# Changing a nanobody against a Bacillaceae exosporium leader peptide

Target, exosporium leader peptide: MVTVKSFSFNEAAIGSFSLPLTLPAGQEFFLTSIIASNIAPGDQLKFDGTIGWSVNAVLPGLAELIIRIRRGSSTGPVVFETSDNLFLSVNLGGSLLGNITTSVNHAEIAQVGTPTSETYFLTARFQNLLNIGTTSIVGPVHFSGTVYGP

Starting nanobody, numbered sequentially: QVQLQESGGGLVQAGGSLRLSCTTSGLISDILQFSWFRQAPGEEREFVGAILNQVDKTDYADSVKGRFTISRDNAKNTFYLQMNSLKTEDTAVYYCAATTSLGGRRPEKYNYWGQGTQVTVSS

Folding the sequences together gives this model.
Amino acid sequence: MVTVKSFSFNEAAIGSFSLPLTLPAGQEFFLTSIIASNIAPGDQLKFDGTIGWSVNAVLPGLAELIIRIRRGSSTGPVVFETSDNLFLSVNLGGSLLGNITTSVNHAEIAQVGTPTSETYFLTARFQNLLNIGTTSIVGPVHFSGTVYGP
Amino acid sequence: QVQLQESGGGLVQAGGSLRLSCTTSGLISDILQFSWFRQAPGEEREFVGAILNQVDKTDYADSVKGRFTISRDNAKNTFYLQMNSLKTEDTAVYYCAATTSLGGRRPEKYNYWGQGTQVTVSS
Repeated sequence: MVTVKSFSFNEAAIGSFSLPLTLPAGQEFFLTSIIASNIAPGDQLKFDGTIGWSVNAVLPGLAELIIRIRRGSSTGPVVFETSDNLFLSVNLGGSLLGNITTSVNHAEIAQVGTPTSETYFLTARFQNLLNIGTTSIVGPVHFSGTVYGP
Repeated sequence: QVQLQESGGGLVQAGGSLRLSCTTSGLISDILQFSWFRQAPGEEREFVGAILNQVDKTDYADSVKGRFTISRDNAKNTFYLQMNSLKTEDTAVYYCAATTSLGGRRPEKYNYWGQGTQVTVSS
């Protein structure tokens, strides 16, 4: 049996000022963070995230969103990385639109020497394999962290 | 951590202009959004405007749109509030704030706050 020692989250809903974020491909952007509190050595950490994103392209192709969880800072060590993809085909309107919501999950054993709190950062980077038009984080952006003890 | 310090407040006549500065230090790369808030005596803290740290995107309260502009100078780790066409109802203590989340307009979403600077607009 495990106990919940802490839970925190942050969210940006669709329609908030900070969204949409139109982002150039290839550059990593920090989307949000949470503080995981009361971490002791050997505790279990669970992270959950939701990222809504879109592509408006001028050519058919593959668009990829790379998602990372980083420890300590927005450029700190990567503790989790995944990706999701959209395949875009031509439509009669002359532009290619795709929308997707990507969910991520990650669990780990705390790698701390003494009890502490730690900030975890959710980041994203668009990877453009072909000449793709406009890429955006449209929301929602939701990120939570849970600390479990014995 | 992040520290914020406002400067540039003072007394100005209605119709005049004033520029506030917010000097930032610490782990600024971890900040997603900077904002200005203001508080008149007996009132709650009111959103004035925001700027995203990673992209040039700004937001303003309806009461200040077209009169106030937020900008930043990354070389000086400073962001600004340019206040033009000032009115007596703009009299308040102005605060700069920063958050590590997509914080929007709500003060409870902001992790770091400055001490405040007084702006007084005389008629």

Every structure and outcome here is a computational prediction, not a laboratory measurement.

## Step 1: D30F, T58L, L102S, K109M

With only these changes, would binding remain the same?

Prediction: No, it would fall sharply, and no reliable complex emerges. The binder's Asp30 had hydrogen-bonded to target Ser74, while its Leu102 lay against target Ala12, Ser18, Leu31 and Val141. Phenylalanine lacks the polar group and serine the hydrophobic bulk, so either could be responsible.

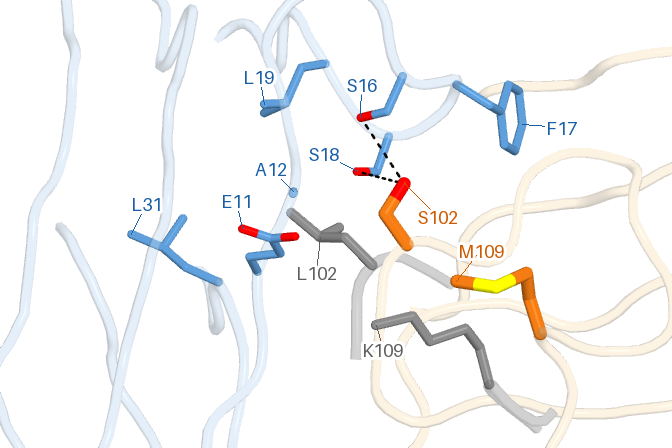
L102S and K109M near target Glu11, Ala12 and Leu31, with old side chains gray, new ones orange and target residues blue. Dashes in these pictures mark polar contacts in a single prediction; a bond that most other predictions lack is treated as absent in the text.

## Step 2: D30V, D59E

How should this variant rank against the incumbent, still the starting design?

Prediction: Far below it, with no dependable placement on the target. Valine cannot make Asp30's side-chain hydrogen bonds, a plausible cause, though lengthening the binder's Asp59 beside target Phe17 may also contribute.

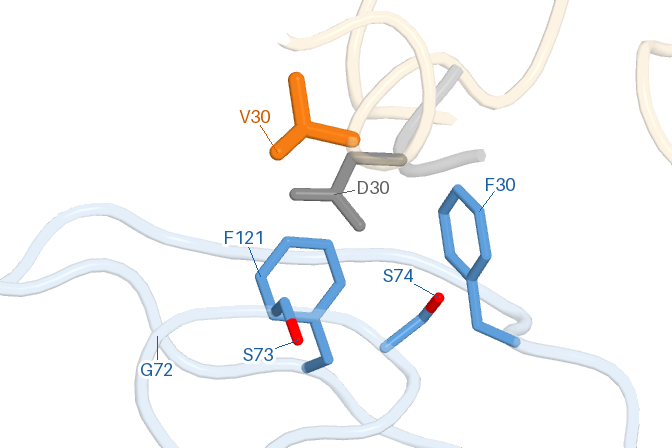
D30V beside target Ser73, Ser74 and Phe121.

## Step 3: L32F, Q54F, T100R, S101G

Do these changes make a weaker binder?

Prediction: Yes, weaker. The binder's Phe32 additionally reaches target Ser18 and Leu21, but its Phe54 loses a hydrogen bond to target Phe30. Arg100 trades some bonding with target Ser33 for Thr119, and Gly101 leaves target Asn10. The losses apparently outweigh the gains.

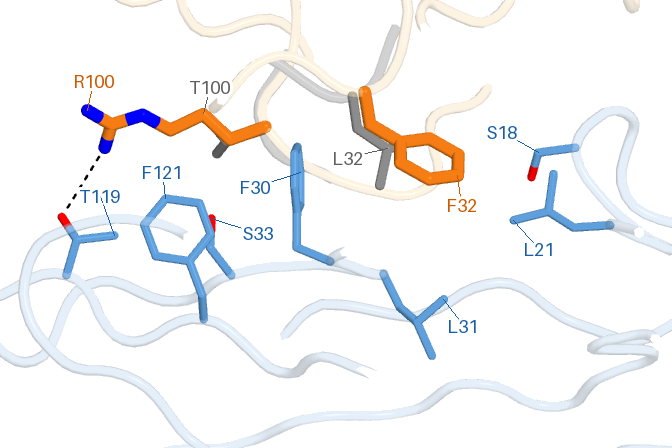
T100R and L32F with target Leu21, Ser33 and Thr119.

## Step 4: L32V, D59Y

If these were the only differences, would binding stay the same?

Prediction: No, it would increase, and both carry forward. The smaller Val32 keeps target Phe30 but releases Leu31. Tyr59 covers target Ser18 as well as Phe17, and its ring probably suits that aromatic neighbour better than a carboxylate. Meanwhile, binder Leu52 switches from target Phe17 to Leu21.

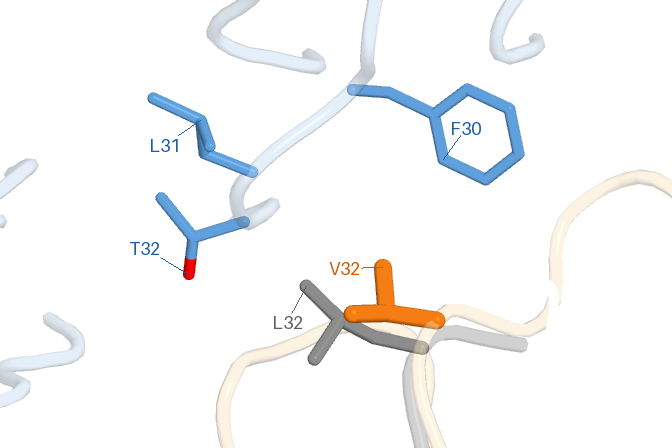
L32V beside target Phe30 and Leu31.

## Step 5: V32F, Q33E

Where does this pair rank against the new incumbent?

Prediction: Above it, so both are kept. Phe32 spans target Leu21, Phe30 and Leu31, where valine met only Phe30. Binder position 33 merely grazes the target before and after, so hydrophobic packing is the likelier explanation, although neither change is tested alone.

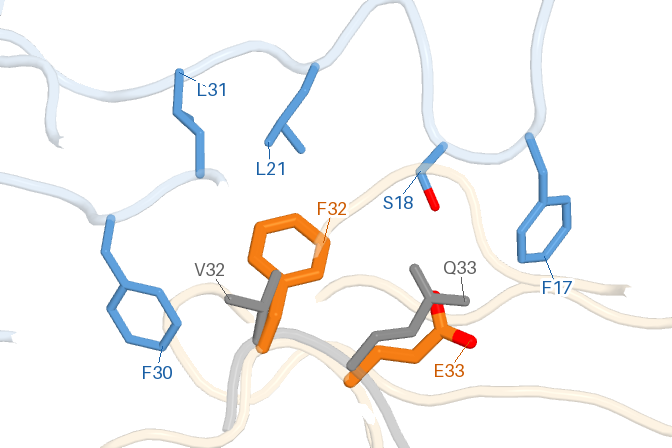
V32F and Q33E with target Phe17, Leu21 and Phe30.

## Step 6: D30E, T100S

Do these changes weaken binding?

Prediction: Yes, greatly. Ser100 retains a hydrogen bond to target Ser33. Glu30 still rests against target Ser73 and Phe121 but no longer bonds to Ser74, suggesting that one extra methylene misplaces the carboxylate.

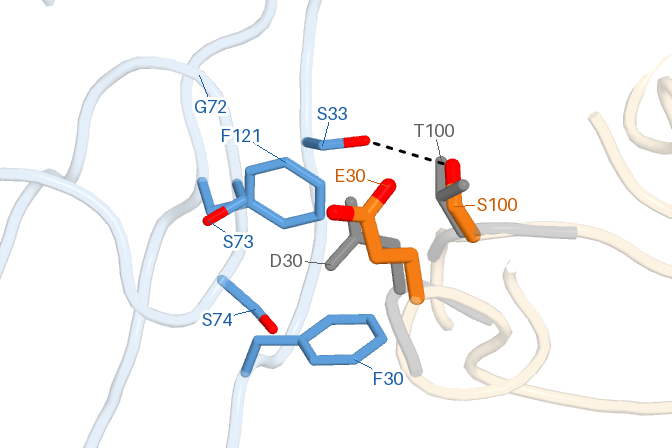
D30E and T100S near target Ser33 and Ser74.

## Step 7: D30Y, I31V, Y59L, L102I

Would binding be unchanged by this set?

Prediction: No, it would drop steeply. Tyr30 bonds to the backbone of target Gly72 instead of Ser74, and Leu59 loses target Phe17; both look costly. Ile102 keeps much of leucine's hydrophobic contact, and Val31 stays peripheral.

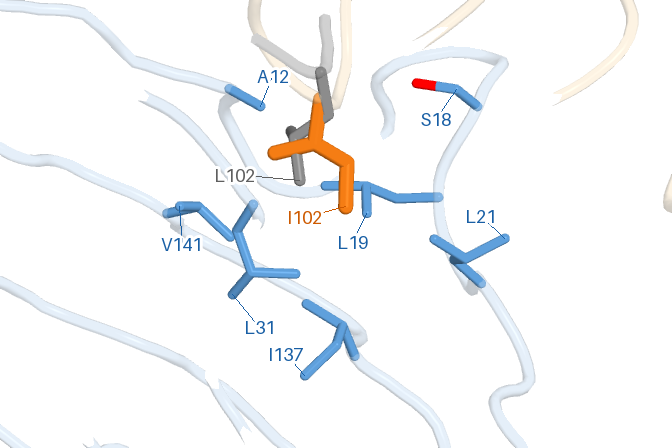
L102I among target Leu19, Leu21, Leu31 and Val141.

## Step 8: S29L, D30G, I31E, V55A

How does this variant compare with the incumbent?

Prediction: Far below it. Glu31 takes over Asp30's bonds to target Ser74, but the nanobody shifts and its Phe32 loses target Leu21, Phe30 and Leu31. Ala55 gives up target Phe29, and Leu29 finds no lasting partner. Relocating the acid may preserve its bonds at the expense of nearby packing.

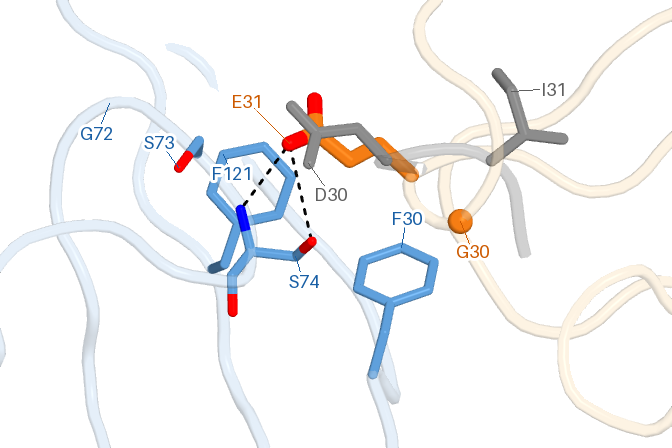
D30G and I31E beside target Ser73, Ser74 and Phe121.

## Step 9: I31S, G103A

Is the binder weaker with this pair?

Prediction: Yes, much weaker. Ser31, like isoleucine, only brushes target Phe30. Ala103 gains target Ala12, while binder Leu102 loses its packing against target Leu31. These modest differences do not readily explain so large a drop.

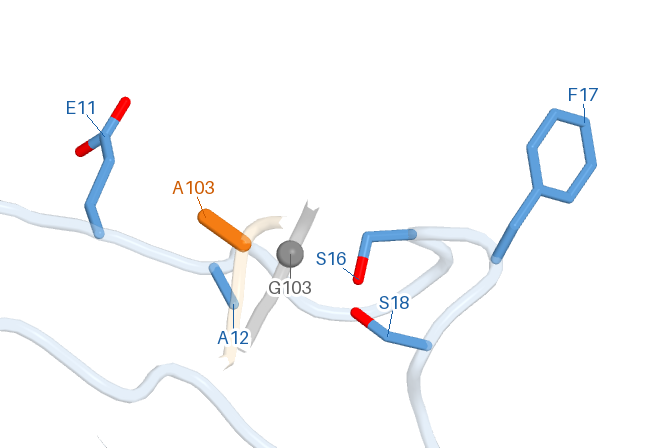
G103A near target Ala12, Ser16 and Ser18.

## Step 10: I31V, F32V, T100L, G103A

With just these differences, would binding hold level?

Prediction: No, it would increase, and all four carry forward. Leu100 replaces threonine's side-chain bond to target Ser33 with backbone bonding and reaches target Phe121. The Ala103 backbone and binder Glu33 now bond to target Ser18. These gains may offset Val32 touching only target Phe30; Val31 remains marginal. G103A also appeared in step 9, so it is evidently acceptable in some combinations.

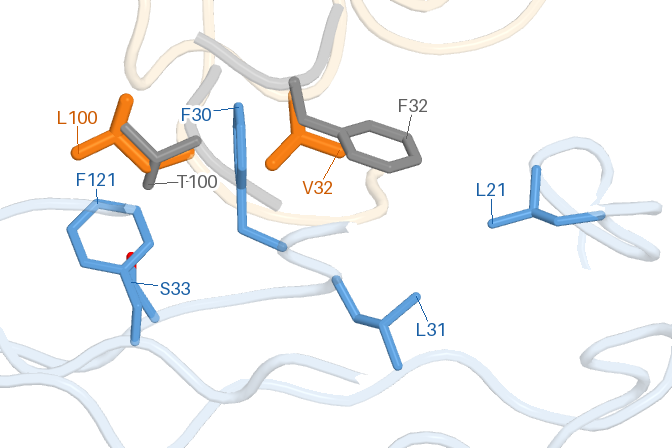
T100L and F32V with target Phe30, Ser33 and Phe121.

## Step 11: N53F, A103I

Where should this variant stand against the new incumbent?

Prediction: Far below it. Binder position 53 makes no stable contact either way. Ile103 meets target Asn10 but loses the backbone bond to Ser18, and binder Leu102 leaves target Ala12. A bulky branched side chain may displace this stretch of CDR3.

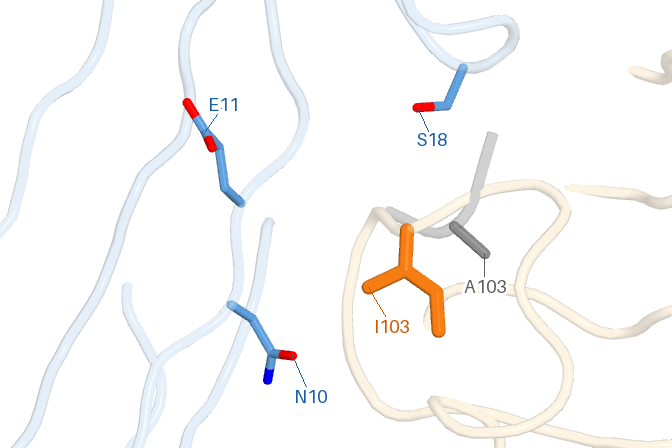
A103I near target Asn10, Glu11 and Ser18.

## Step 12: Y59T, S101R

Does this pair reduce binding?

Prediction: Yes, substantially. Arg101 adds a hydrogen bond to target Asn10 and contact with Thr32. However, Thr59 retains only target Phe17, and the binder's Ala103 and Gly104 lose their backbone bonds to target Ser18. The network around that serine seems worth more than the additions.

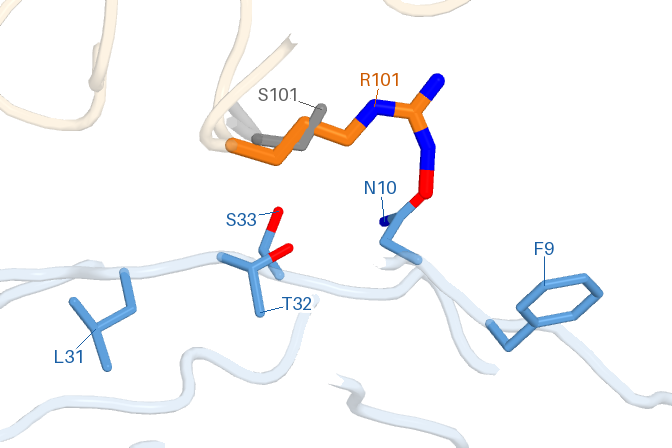
S101R beside target Asn10 and Thr32.

## Step 13: V31A, G104V

If nothing else differed, would binding remain the same?

Prediction: No, it would decrease greatly. Ala31 still only skims target Phe30. Val104 loses glycine's backbone bond to target Ser18, and binder Tyr59 also stops bonding there. Glycine may permit a close approach that valine obstructs.

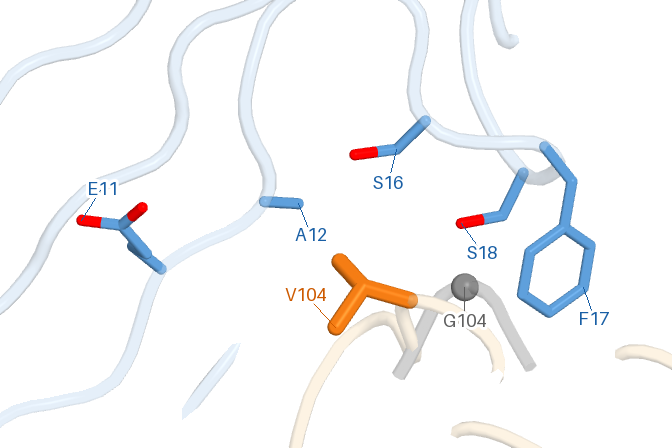
G104V near target Glu11, Phe17 and Ser18.

## Step 14: D30Y, L102Q

How should these changes rank against the incumbent?

Prediction: Far below it, without a trustworthy bound structure. Tyrosine removes the carboxylate that engaged target Ser74, and glutamine puts a polar amide where leucine met target Leu21, Leu31 and Val141. Either could undermine the interface.

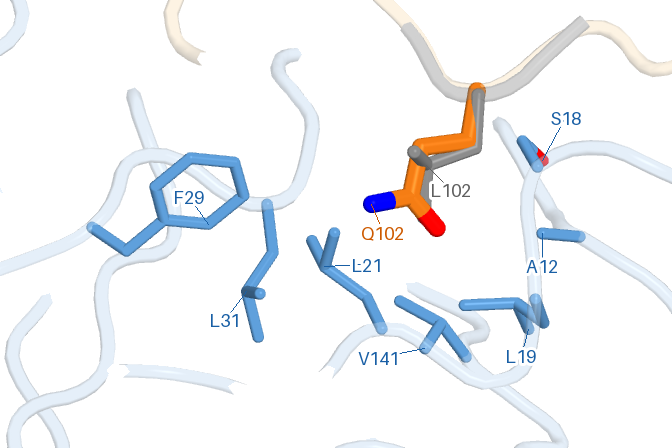
L102Q with target Leu21, Leu31 and Val141.

## Step 15: V32L, Y59T

Do these changes give a weaker binder?

Prediction: Yes, far weaker. Leu32 adds target Leu31, but Thr59 loses target Ser18, as do binder Lys57 and Ala103. Extra contacts with target Phe17 do not appear to compensate. The resemblance to step 12 casts suspicion on Y59T, though it is never isolated.

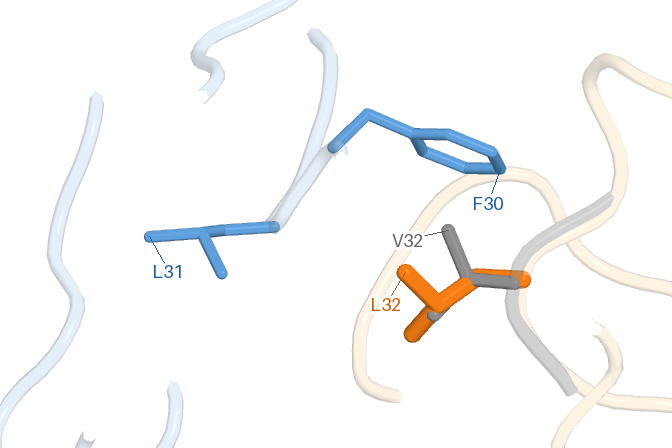
V32L beside target Phe30 and Leu31.

## Step 16: E33W, L52Q, L100Y, L102M

Would binding stay level with this set?

Prediction: No, it would fall sharply, and the binder's placement becomes uncertain. Glu33 had bonded to target Ser18, and the three leucines had covered hydrophobic target residues including Leu21, Phe121 and Val141. Added bulk or polarity may spoil that fit, but no single cause can be assigned.

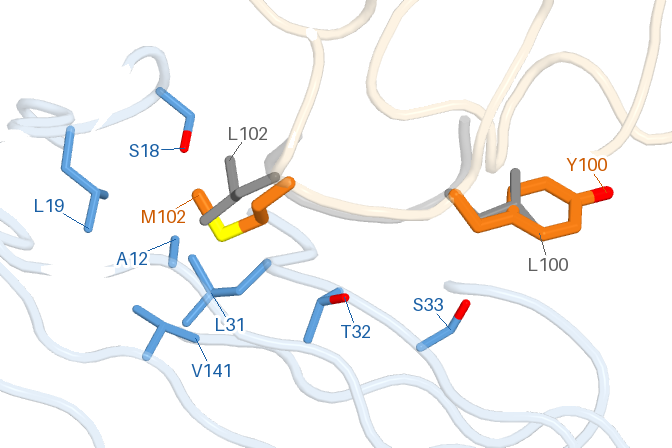
L102M and L100Y near target Leu31, Ser33 and Val141.

## The resulting design

The best design comes from step 10 and is predicted to bind far better than the start. It carries I31V, L32V, Q33E, D59Y, T100L and G103A.

Final sequence: QVQLQESGGGLVQAGGSLRLSCTTSGLISDVVEFSWFRQAPGEEREFVGAILNQVDKTYYADSVKGRFTISRDNAKNTFYLQMNSLKTEDTAVYYCAATLSLAGRRPEKYNYWGQGTQVTVSS

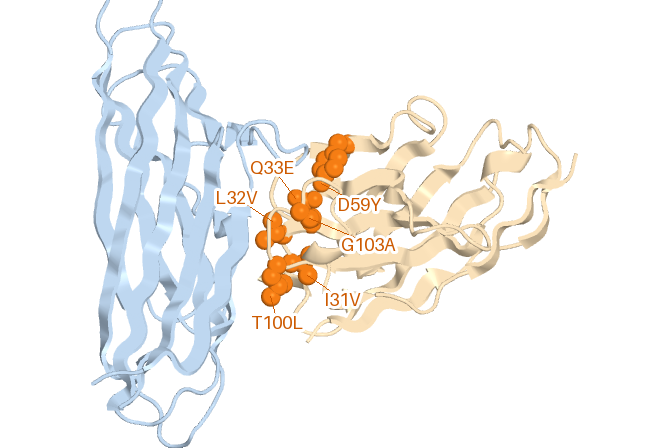
The final complex, with the target pale blue, the binder pale orange and side chains that differ from the start as orange spheres.

## What this target wants

The predictions favor aspartate at binder position 30, bonding to target Ser74, and leucine at 102, against target Leu21, Leu31 and Val141. Every variant replacing either ranks far lower, although always with other changes present.

They also favor a hydrogen-bond network around target Ser18, supplied by the binder's Glu33, Tyr59 and the backbones of the small Ala103 and Gly104. Tyr59 additionally covers target Phe17. Binder Leu100 pairs its backbone with target Ser33 while reaching Phe121, and binder Gln54 bonds to the backbone of target Phe30. Binder position 32 accommodates different hydrophobic sizes, with valine and phenylalanine both appearing in improved designs.

The predictions discourage lengthening or moving the acid at 30, making 102 polar, removing the ring at 59, and placing branched side chains at 103 or 104.